# A nanobody against an SCP2 domain

This site on the SCP2 domain-containing protein mixes two kinds of chemistry. Its helices and loops place nonpolar side chains beside charged and polar ones, so a binder has to cover the greasy surface without stranding polar groups away from water or a partner.

The target sequence is: MATIEECRAALEKLSDNMQHAEGDVRTAAALDRSVSCHITDLDVTFAGRLQGGRIHVHDTIQGPPSEKAQIRLAMTGDDLVALVGGELHFAKAWGSGRVKLHAGVRDLLVLRKLL

The starting nanobody is: QVQLQESGGGLVQAGGSLRLSCAASGSTFSSDAMGWYRQAPGKEREFVAGISTLGSTYYADSVKGRFTISRDNAKNTVYLQMNSLKPEDTAVYYCAVLRTLFGRIISSSTSNVEYWGQGTQVTVSS

Here is the predicted structure of the unmutated complex.
Amino acid sequence: MATIEECRAALEKLSDNMQHAEGDVRTAAALDRSVSCHITDLDVTFAGRLQGGRIHVHDTIQGPPSEKAQIRLAMTGDDLVALVGGELHFAKAWGSGRVKLHAGVRDLLVLRKLL
Amino acid sequence: QVQLQESGGGLVQAGGSLRLSCAASGSTFSSDAMGWYRQAPGKEREFVAGISTLGSTYYADSVKGRFTISRDNAKNTVYLQMNSLKPEDTAVYYCAVLRTLFGRIISSSTSNVEYWGQGTQVTVSS
Repeated sequence: MATIEECRAALEKLSDNMQHAEGDVRTAAALDRSVSCHITDLDVTFAGRLQGGRIHVHDTIQGPPSEKAQIRLAMTGDDLVALVGGELHFAKAWGSGRVKLHAGVRDLLVLRKLL
Repeated sequence: QVQLQESGGGLVQAGGSLRLSCAASGSTFSSDAMGWYRQAPGKEREFVAGISTLGSTYYADSVKGRFTISRDNAKNTVYLQMNSLKPEDTAVYYCAVLRTLFGRIISSSTSNVEYWGQGTQVTVSS
């Protein structure tokens, strides 16, 4: 069972990797959007911003998100770590309801090119 | 800290085959995308093959159809099977750990390499 610190480290790894992106991945990383990730088994939310090819986490909130971010994710801590590590296929996890993703239609089209 | 040790290099006649191995230690190997690069004398290090965390494979055009990358997560080892070798395949071959985004290798550039191995010499004689 992943800890809050392991989840935070996973988000930092994801952000670092996005800085090396090229092509279509760089296009998705260039989005400027508010983001939230609700870690359902720990019942905490990382709230932040995707900006400049980085994820900036500005709040860790007890419970579900308090504000409606433009890109909203929900999953377990273990699934976050597995997704970032590439051990869990995002499209399959999303299609089965294991990972929840909500975003605007245009953003989903861009994000789906990465998945 | 990740340590990579290549083996299996050597001298081989053109048209021959070699199998390179790269043993990884100091990391969770199953979470790593792996690749092979090569550097011929006087040239820059170039991408040869990559394998993602989910098993997808990628090849440089110059080796496609002749080289096969594979991995054995139980042994923490990545392999490069090199068939139909040509003198232009002569180089030092380096094992590498590659950055990913959601398991996808995001670049073949050397700037996307997190860790390099020490290299193994492959020499293909005519």

All structures and outcomes here are computed rather than measured, each effect coming from a comparison of modelled complexes. Every variant is built on, and judged against, the best design so far, called the parent sequence. Numbering is sequential along each chain and follows no antibody scheme.

## CDR3 and the nonpolar patch

We start with S109R in CDR3, where the serine only grazes target E22. This variant is predicted to bind about as tightly as the parent sequence, which stays unchanged. The arginine lies against E22 and forms a salt bridge, but the cost of desolvating and ordering it may cancel the benefit.

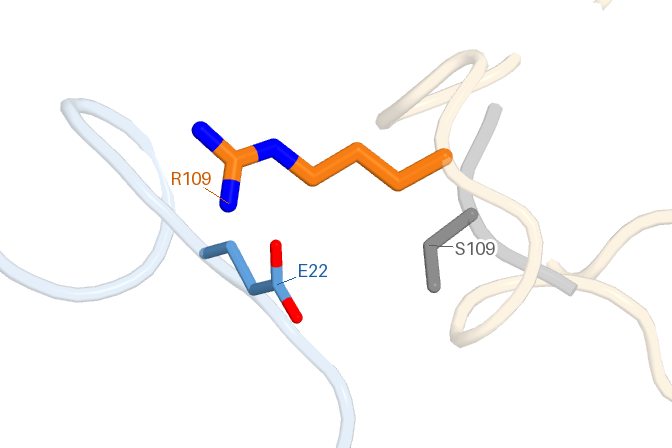
S109R beside target E22, with the old side chain in gray, the new one in orange and the target in blue. Here and below, any dashes link polar atoms that lie close in one sampled model; the text counts only contacts that most of the models share.

L101I changes a CDR3 leucine that rests on target N17 and M18. The edit is predicted to strengthen the interaction, and it is carried forward. Isoleucine keeps those contacts and also reaches target L114. The two residues are isomers, so the gain probably comes from shape.

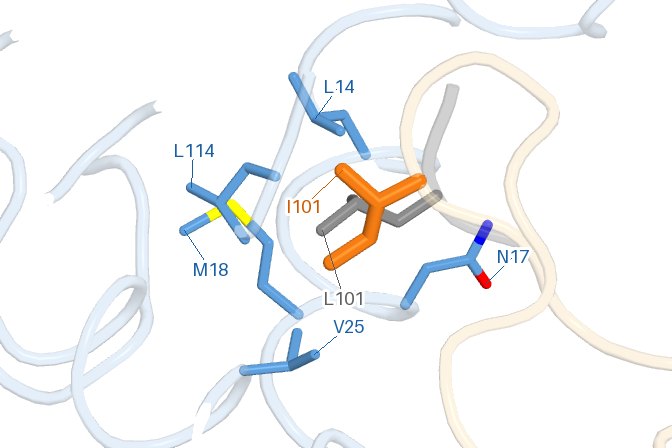
L101I among target L14, N17, M18, V25 and L114.

The next variant combines L54N, F102L and R104M. In CDR2, L54 leans on target H89. In CDR3, F102 sits among target L14, L83, F90, L114 and L115, and R104 hydrogen-bonds to the backbone of target K113. In the prediction, the set falls far below the parent sequence and is dropped. No reliable bound arrangement emerges, so we cannot read new contacts or divide the blame.

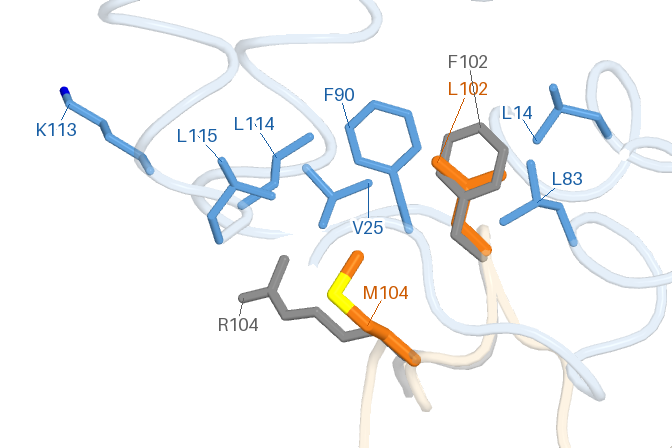
F102L and R104M with target L14, L83, F90, K113 and L114.

R104V alone replaces the arginine bonded to the target K113 backbone. This variant is predicted to bind less tightly, so the arginine stays. Valine only brushes target V25 and L114, and binder F102 loses target L115. Binder I106 gains packing with target N17 and a backbone hydrogen bond with target E22, apparently too little to replace what arginine's long, polar side chain provides.

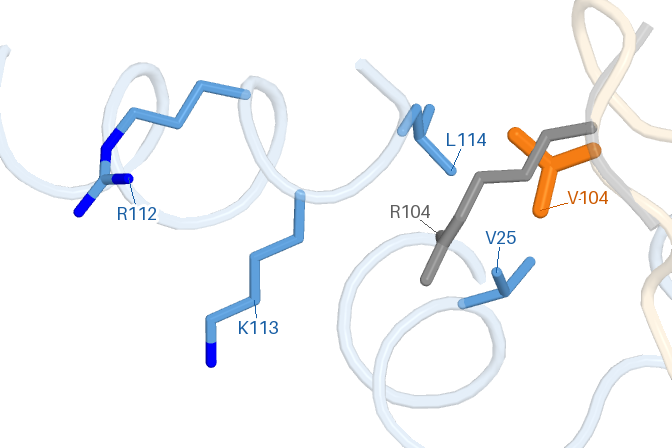
R104V near target V25, R112, K113 and L114.

## CDR1 and the middle of CDR3

S30W replaces a CDR1 serine that hydrogen-bonds to target E87. The thing to know is that it strengthens the modelled interaction, so it joins the parent sequence. Tryptophan spreads across target A9, A10, K13, V81 and V84, and binder F29 now meets V81 as well. Covering this largely nonpolar helical surface is probably worth more than the serine's hydrogen bond.

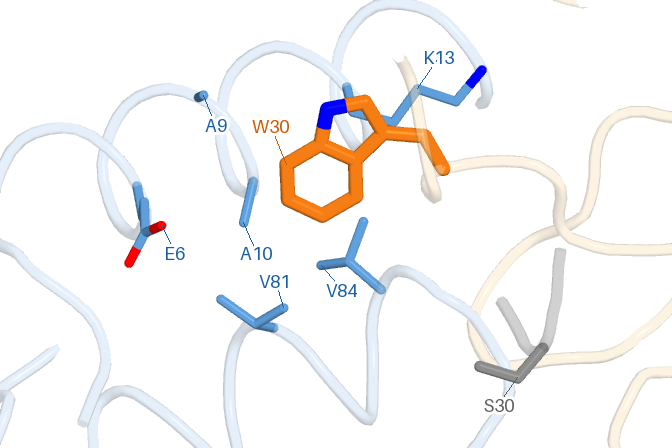
S30W with target E6, A9, A10, K13, V81 and V84, the old binder laid onto the new pose.

F102Y, G103A and R104D arrive together. F102 occupies the nonpolar patch around target L14 and F90, G103 skims target L83 and G86, and R104 holds the target K113 backbone. The set is predicted to underperform the parent sequence by a wide margin and is discarded. The binder cannot be placed with confidence. A hydroxyl in the patch, crowding at the glycine or the loss of arginine's donor groups could each contribute.

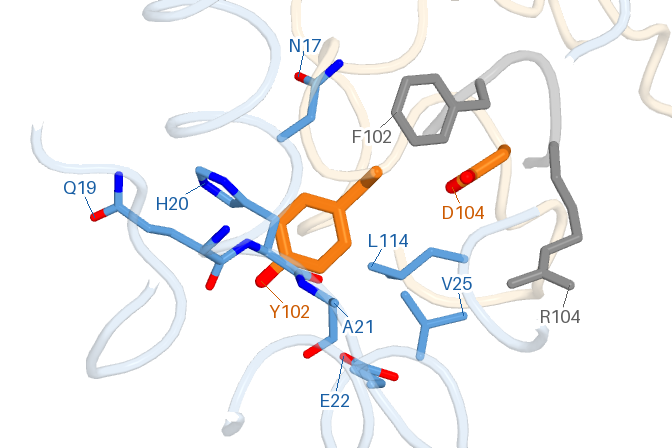
F102Y and R104D laid onto the earlier design's pose, with target N17, H20, E22, V25 and L114.

S31G removes a CDR1 side chain in glancing contact with target G85. The variant is expected to bind about as tightly as the parent sequence and is not adopted. Glycine lightly touches target G85 and E87, while binder F29 loses target V81. The serine seems to contribute little in this background.

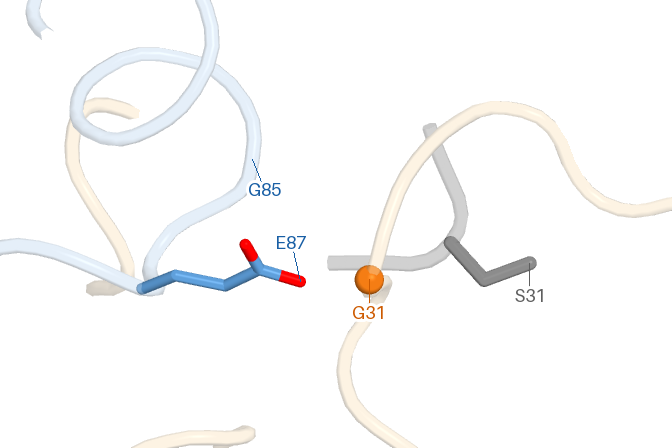
S31G beside target G85 and E87.

T100I alters a CDR3 residue whose backbone hydrogen-bonds to target N17. The edit weakens the predicted interaction, so threonine stays. Isoleucine keeps the same bond, and the contacts do not explain the loss.

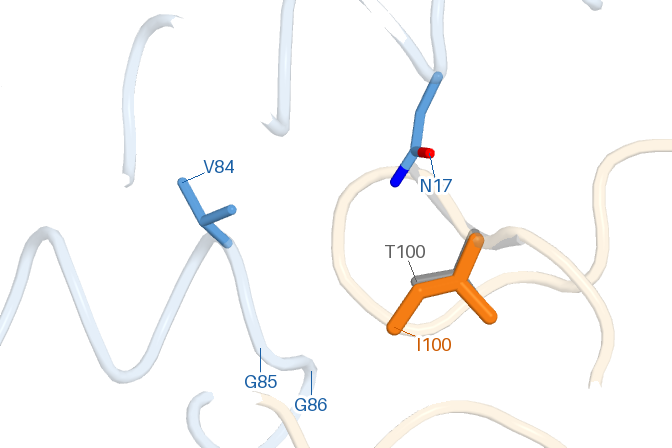
T100I with target N17, V84, G85 and G86.

Now take R99Y, F102W and R104L. Although close to the like charge of target K13, binder R99 forms a salt bridge with target D16, hydrogen-bonds to N17 and lies against N17 and H20. Binder F102 and R104 hold the nonpolar patch and the K113 backbone as before. The set's computed standing is far below the parent sequence, and it is dropped. Tyrosine keeps only the packing, and leucine finds no stable partner. Tryptophan stays in the patch, adding target V84 and a hydrogen bond to the target L114 backbone, while binder T53 and I106 gain packing on target G86 and A21, respectively. The lost arginine bonds may outweigh these additions, but tryptophan's own effect is unknown.

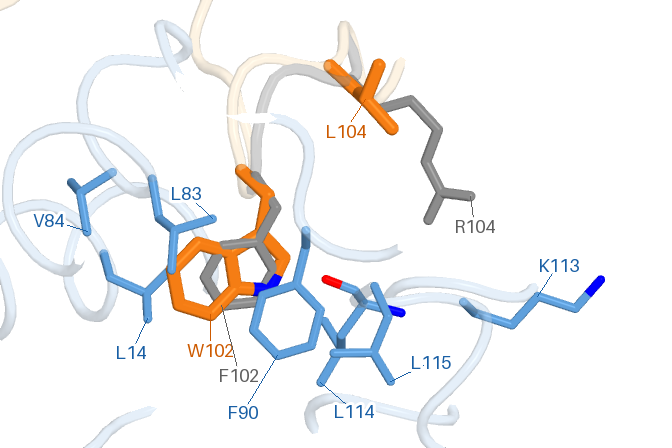
F102W and R104L with target L14, L83, V84, F90, K113 and L114.

## Around target K13, D16 and N17

R99K keeps the positive charge of the arginine that engages target D16, N17 and H20. This variant is predicted to bind less tightly and is set aside. Lysine still rests on N17 and H20, and binder I101 gains target L14, but the salt bridge and hydrogen bond disappear. Charge alone seems insufficient without the reach and geometry of the guanidinium group.

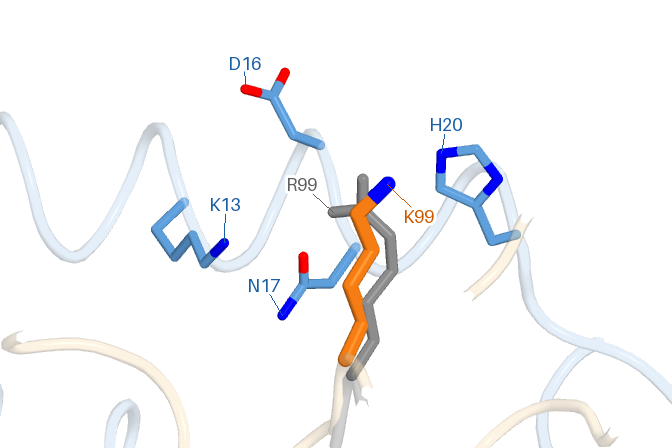
R99K with target K13, D16, N17 and H20.

R99L puts an uncharged side chain in place of that arginine, the partner of target D16 and neighbour of target K13. The edit weakens the modelled interaction and is not kept. Leucine retains just the packing on target N17 and H20, while binder W30 loses target V81 and binder L54 loses target E87. Any relief from repulsion by K13 appears to count for less than the polar bonds.

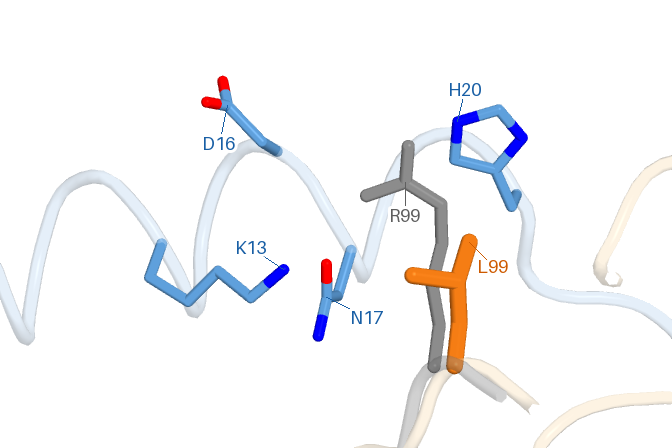
R99L with target K13, D16, N17 and H20.

D32Y replaces a CDR1 aspartate at the fringe of target K13, N17 and G85. It is predicted to underperform the parent sequence, so aspartate stays. Tyrosine makes no lasting contact. Binder I101 picks up target L14 and binder I106 picks up target V25, but binder W30 loses target A9. Removing a negative charge near K13 may be part of the cost.

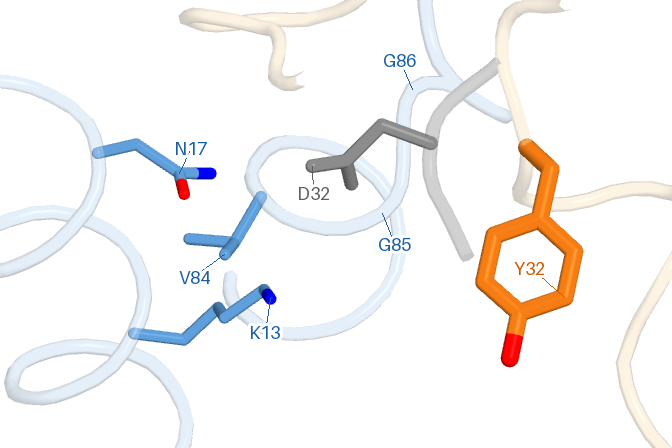
D32Y near target K13, N17, V84, G85 and G86.

## From target H20 and E22 across to the E87 loop

I106V, S109R and N112S all lie in CDR3. I106 rests on target H20, while S109 and N112 only graze target E22 and H20, respectively. This variant is predicted to bind more tightly, and all three edits are carried forward. V106 contacts target H20 and A21 and makes a backbone-to-backbone hydrogen bond with E22. R109 lies along E22, forms a salt bridge with it and hydrogen-bonds to the H20 backbone, and S112 settles against H20. Binder I101 also gains target L14 and V25. Since S109R alone was neutral earlier, the smaller neighbours may help the loop seat, but no single edit can take the credit.

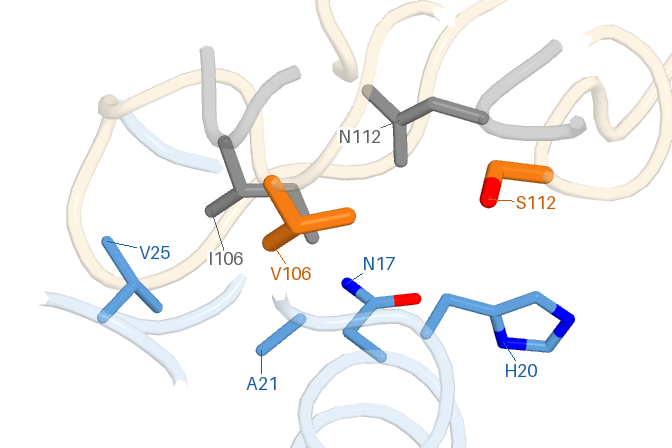
I106V and N112S with target N17, H20, A21 and V25.

T100D introduces a charge where threonine's backbone bonds to target N17. The edit greatly weakens the predicted interaction and is discarded. Aspartate loses that bond and merely brushes target L114. Binder S31 loses its hold on target E87, and binder D32 its salt bridge with target K13. The spread of losses suggests that the binder shifts to accommodate the carboxylate.

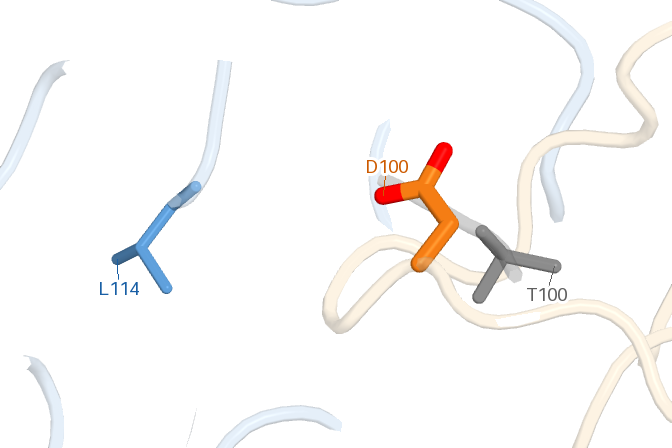
T100D with target L114, the old binder laid onto the new pose.

S31Y, T53Q and R99L span all three CDRs. In this parent sequence S31 packs against and hydrogen-bonds to target E87, T53 bonds to the target G86 backbone, and R99 engages target D16, N17 and H20. The set is computed to fall far short of the parent sequence and is dropped. Y31 and Q53 only skim the region around target G85, L99 keeps packing without polar bonds, and binder V106 loses target A21. R99L was already unfavorable alone, and the other lost hydrogen bonds plausibly add to the cost.

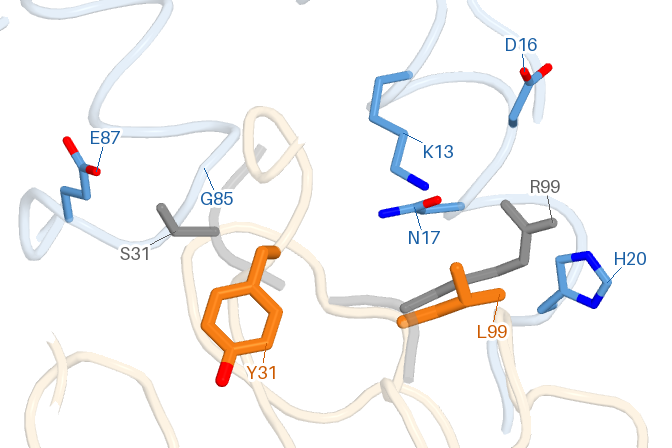
R99L and S31Y with target K13, D16, N17, H20, G85 and E87.

T100I comes up again on the current parent sequence, where threonine's backbone still bonds to target N17. The variant is predicted to bind less tightly and is not kept. The bond survives, though binder V106 loses target A21. Taken with T100D, this suggests a preference for a small, neutral, polar side chain.

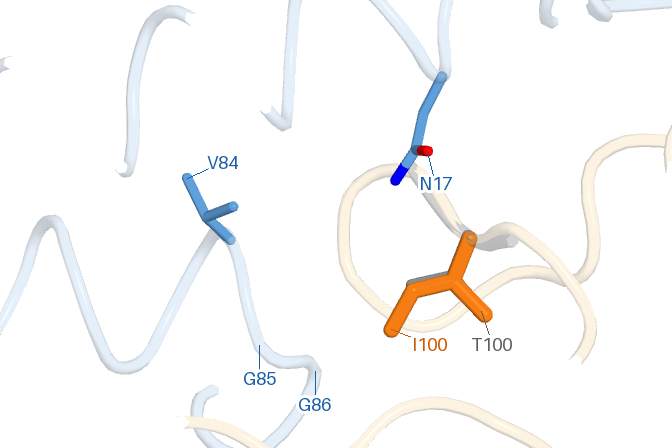
T100I beside target N17, V84, G85 and G86.

Another variant combines S31A, F102R and R104G. S31 bonds to target E87, F102 sits among target L14, L83, F90 and L114, and R104 rests on target V25 while bonding to the K113 backbone. The set is predicted to underperform the parent sequence severely and is discarded. There is no dependable bound structure from which to read new contacts. Putting a charge in the nonpolar patch is a plausible cause, though its effect cannot be separated from the other two edits.

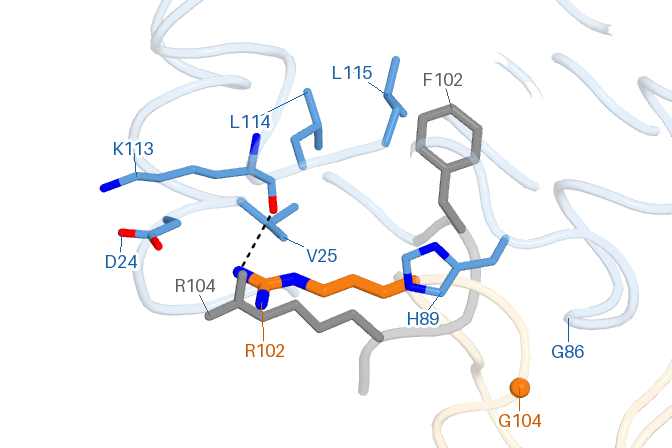
F102R and R104G with target D24, V25, G86, H89, K113, L114 and L115.

V106S replaces the valine that touches target H20 and A21 and pairs its backbone with that of target E22. The edit sharply weakens the modelled interaction, so valine stays. Serine keeps A21 and the backbone bond but loses H20, as does binder S112. Farther away, binder F29 loses target E6 and binder W30 loses target V81. Nonpolar bulk against H20 may help position the whole binder.

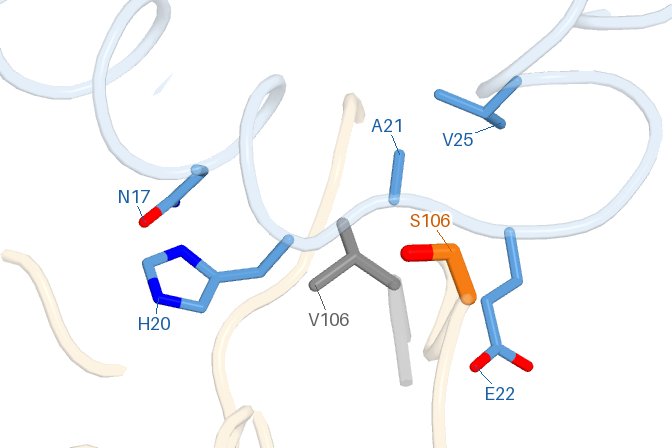
V106S with target N17, H20, A21, E22 and V25.

## The interface as a whole

The best design carries S30W, L101I, I106V, S109R and N112S. It is predicted to bind far better than the starting nanobody, with moderate confidence in the modelled interface.

Its sequence is: QVQLQESGGGLVQAGGSLRLSCAASGSTFWSDAMGWYRQAPGKEREFVAGISTLGSTYYADSVKGRFTISRDNAKNTVYLQMNSLKPEDTAVYYCAVLRTIFGRIVSSRTSSVEYWGQGTQVTVSS

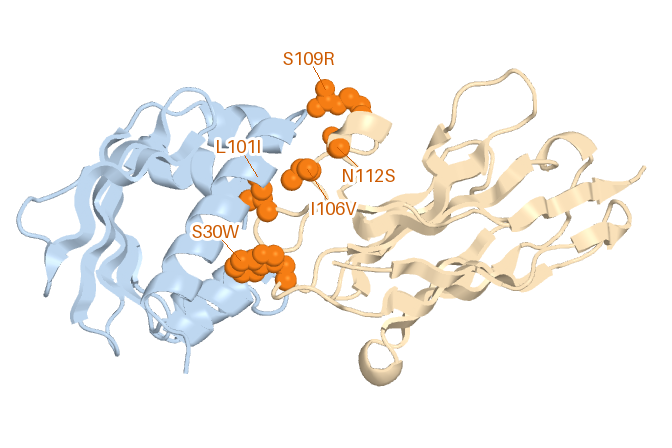
The whole final complex, with the target in pale blue, the binder in pale orange and the side chains that differ from the start as orange spheres.

The predictions favor well-fitted nonpolar side chains at several binder positions: tryptophan at 30 across target A9, A10, V81 and V84, isoleucine at 101 against target M18 and L114, and valine rather than serine at 106 beside target H20. Binder F102 fills the patch around target L14, L83 and F90. Every variant that changes it fares far worse, though each also changes binder R104.

Among the polar positions, they favor arginine at 99 for target D16 and N17, arginine at 104 for the target K113 backbone, threonine at 100 beside target N17 and aspartate at 32 near target K13. Small hydroxyl-bearing residues at 31 and 53 bond to the target's G86–E87 loop, and binder R109 and S112 meet target E22 and H20, although none of these four shows a benefit in isolation.

The predictions argue against a charged or larger nonpolar residue at 100, a bulky aromatic at 32, and trading either arginine at 99 or 104 for a side chain that cannot make its bonds.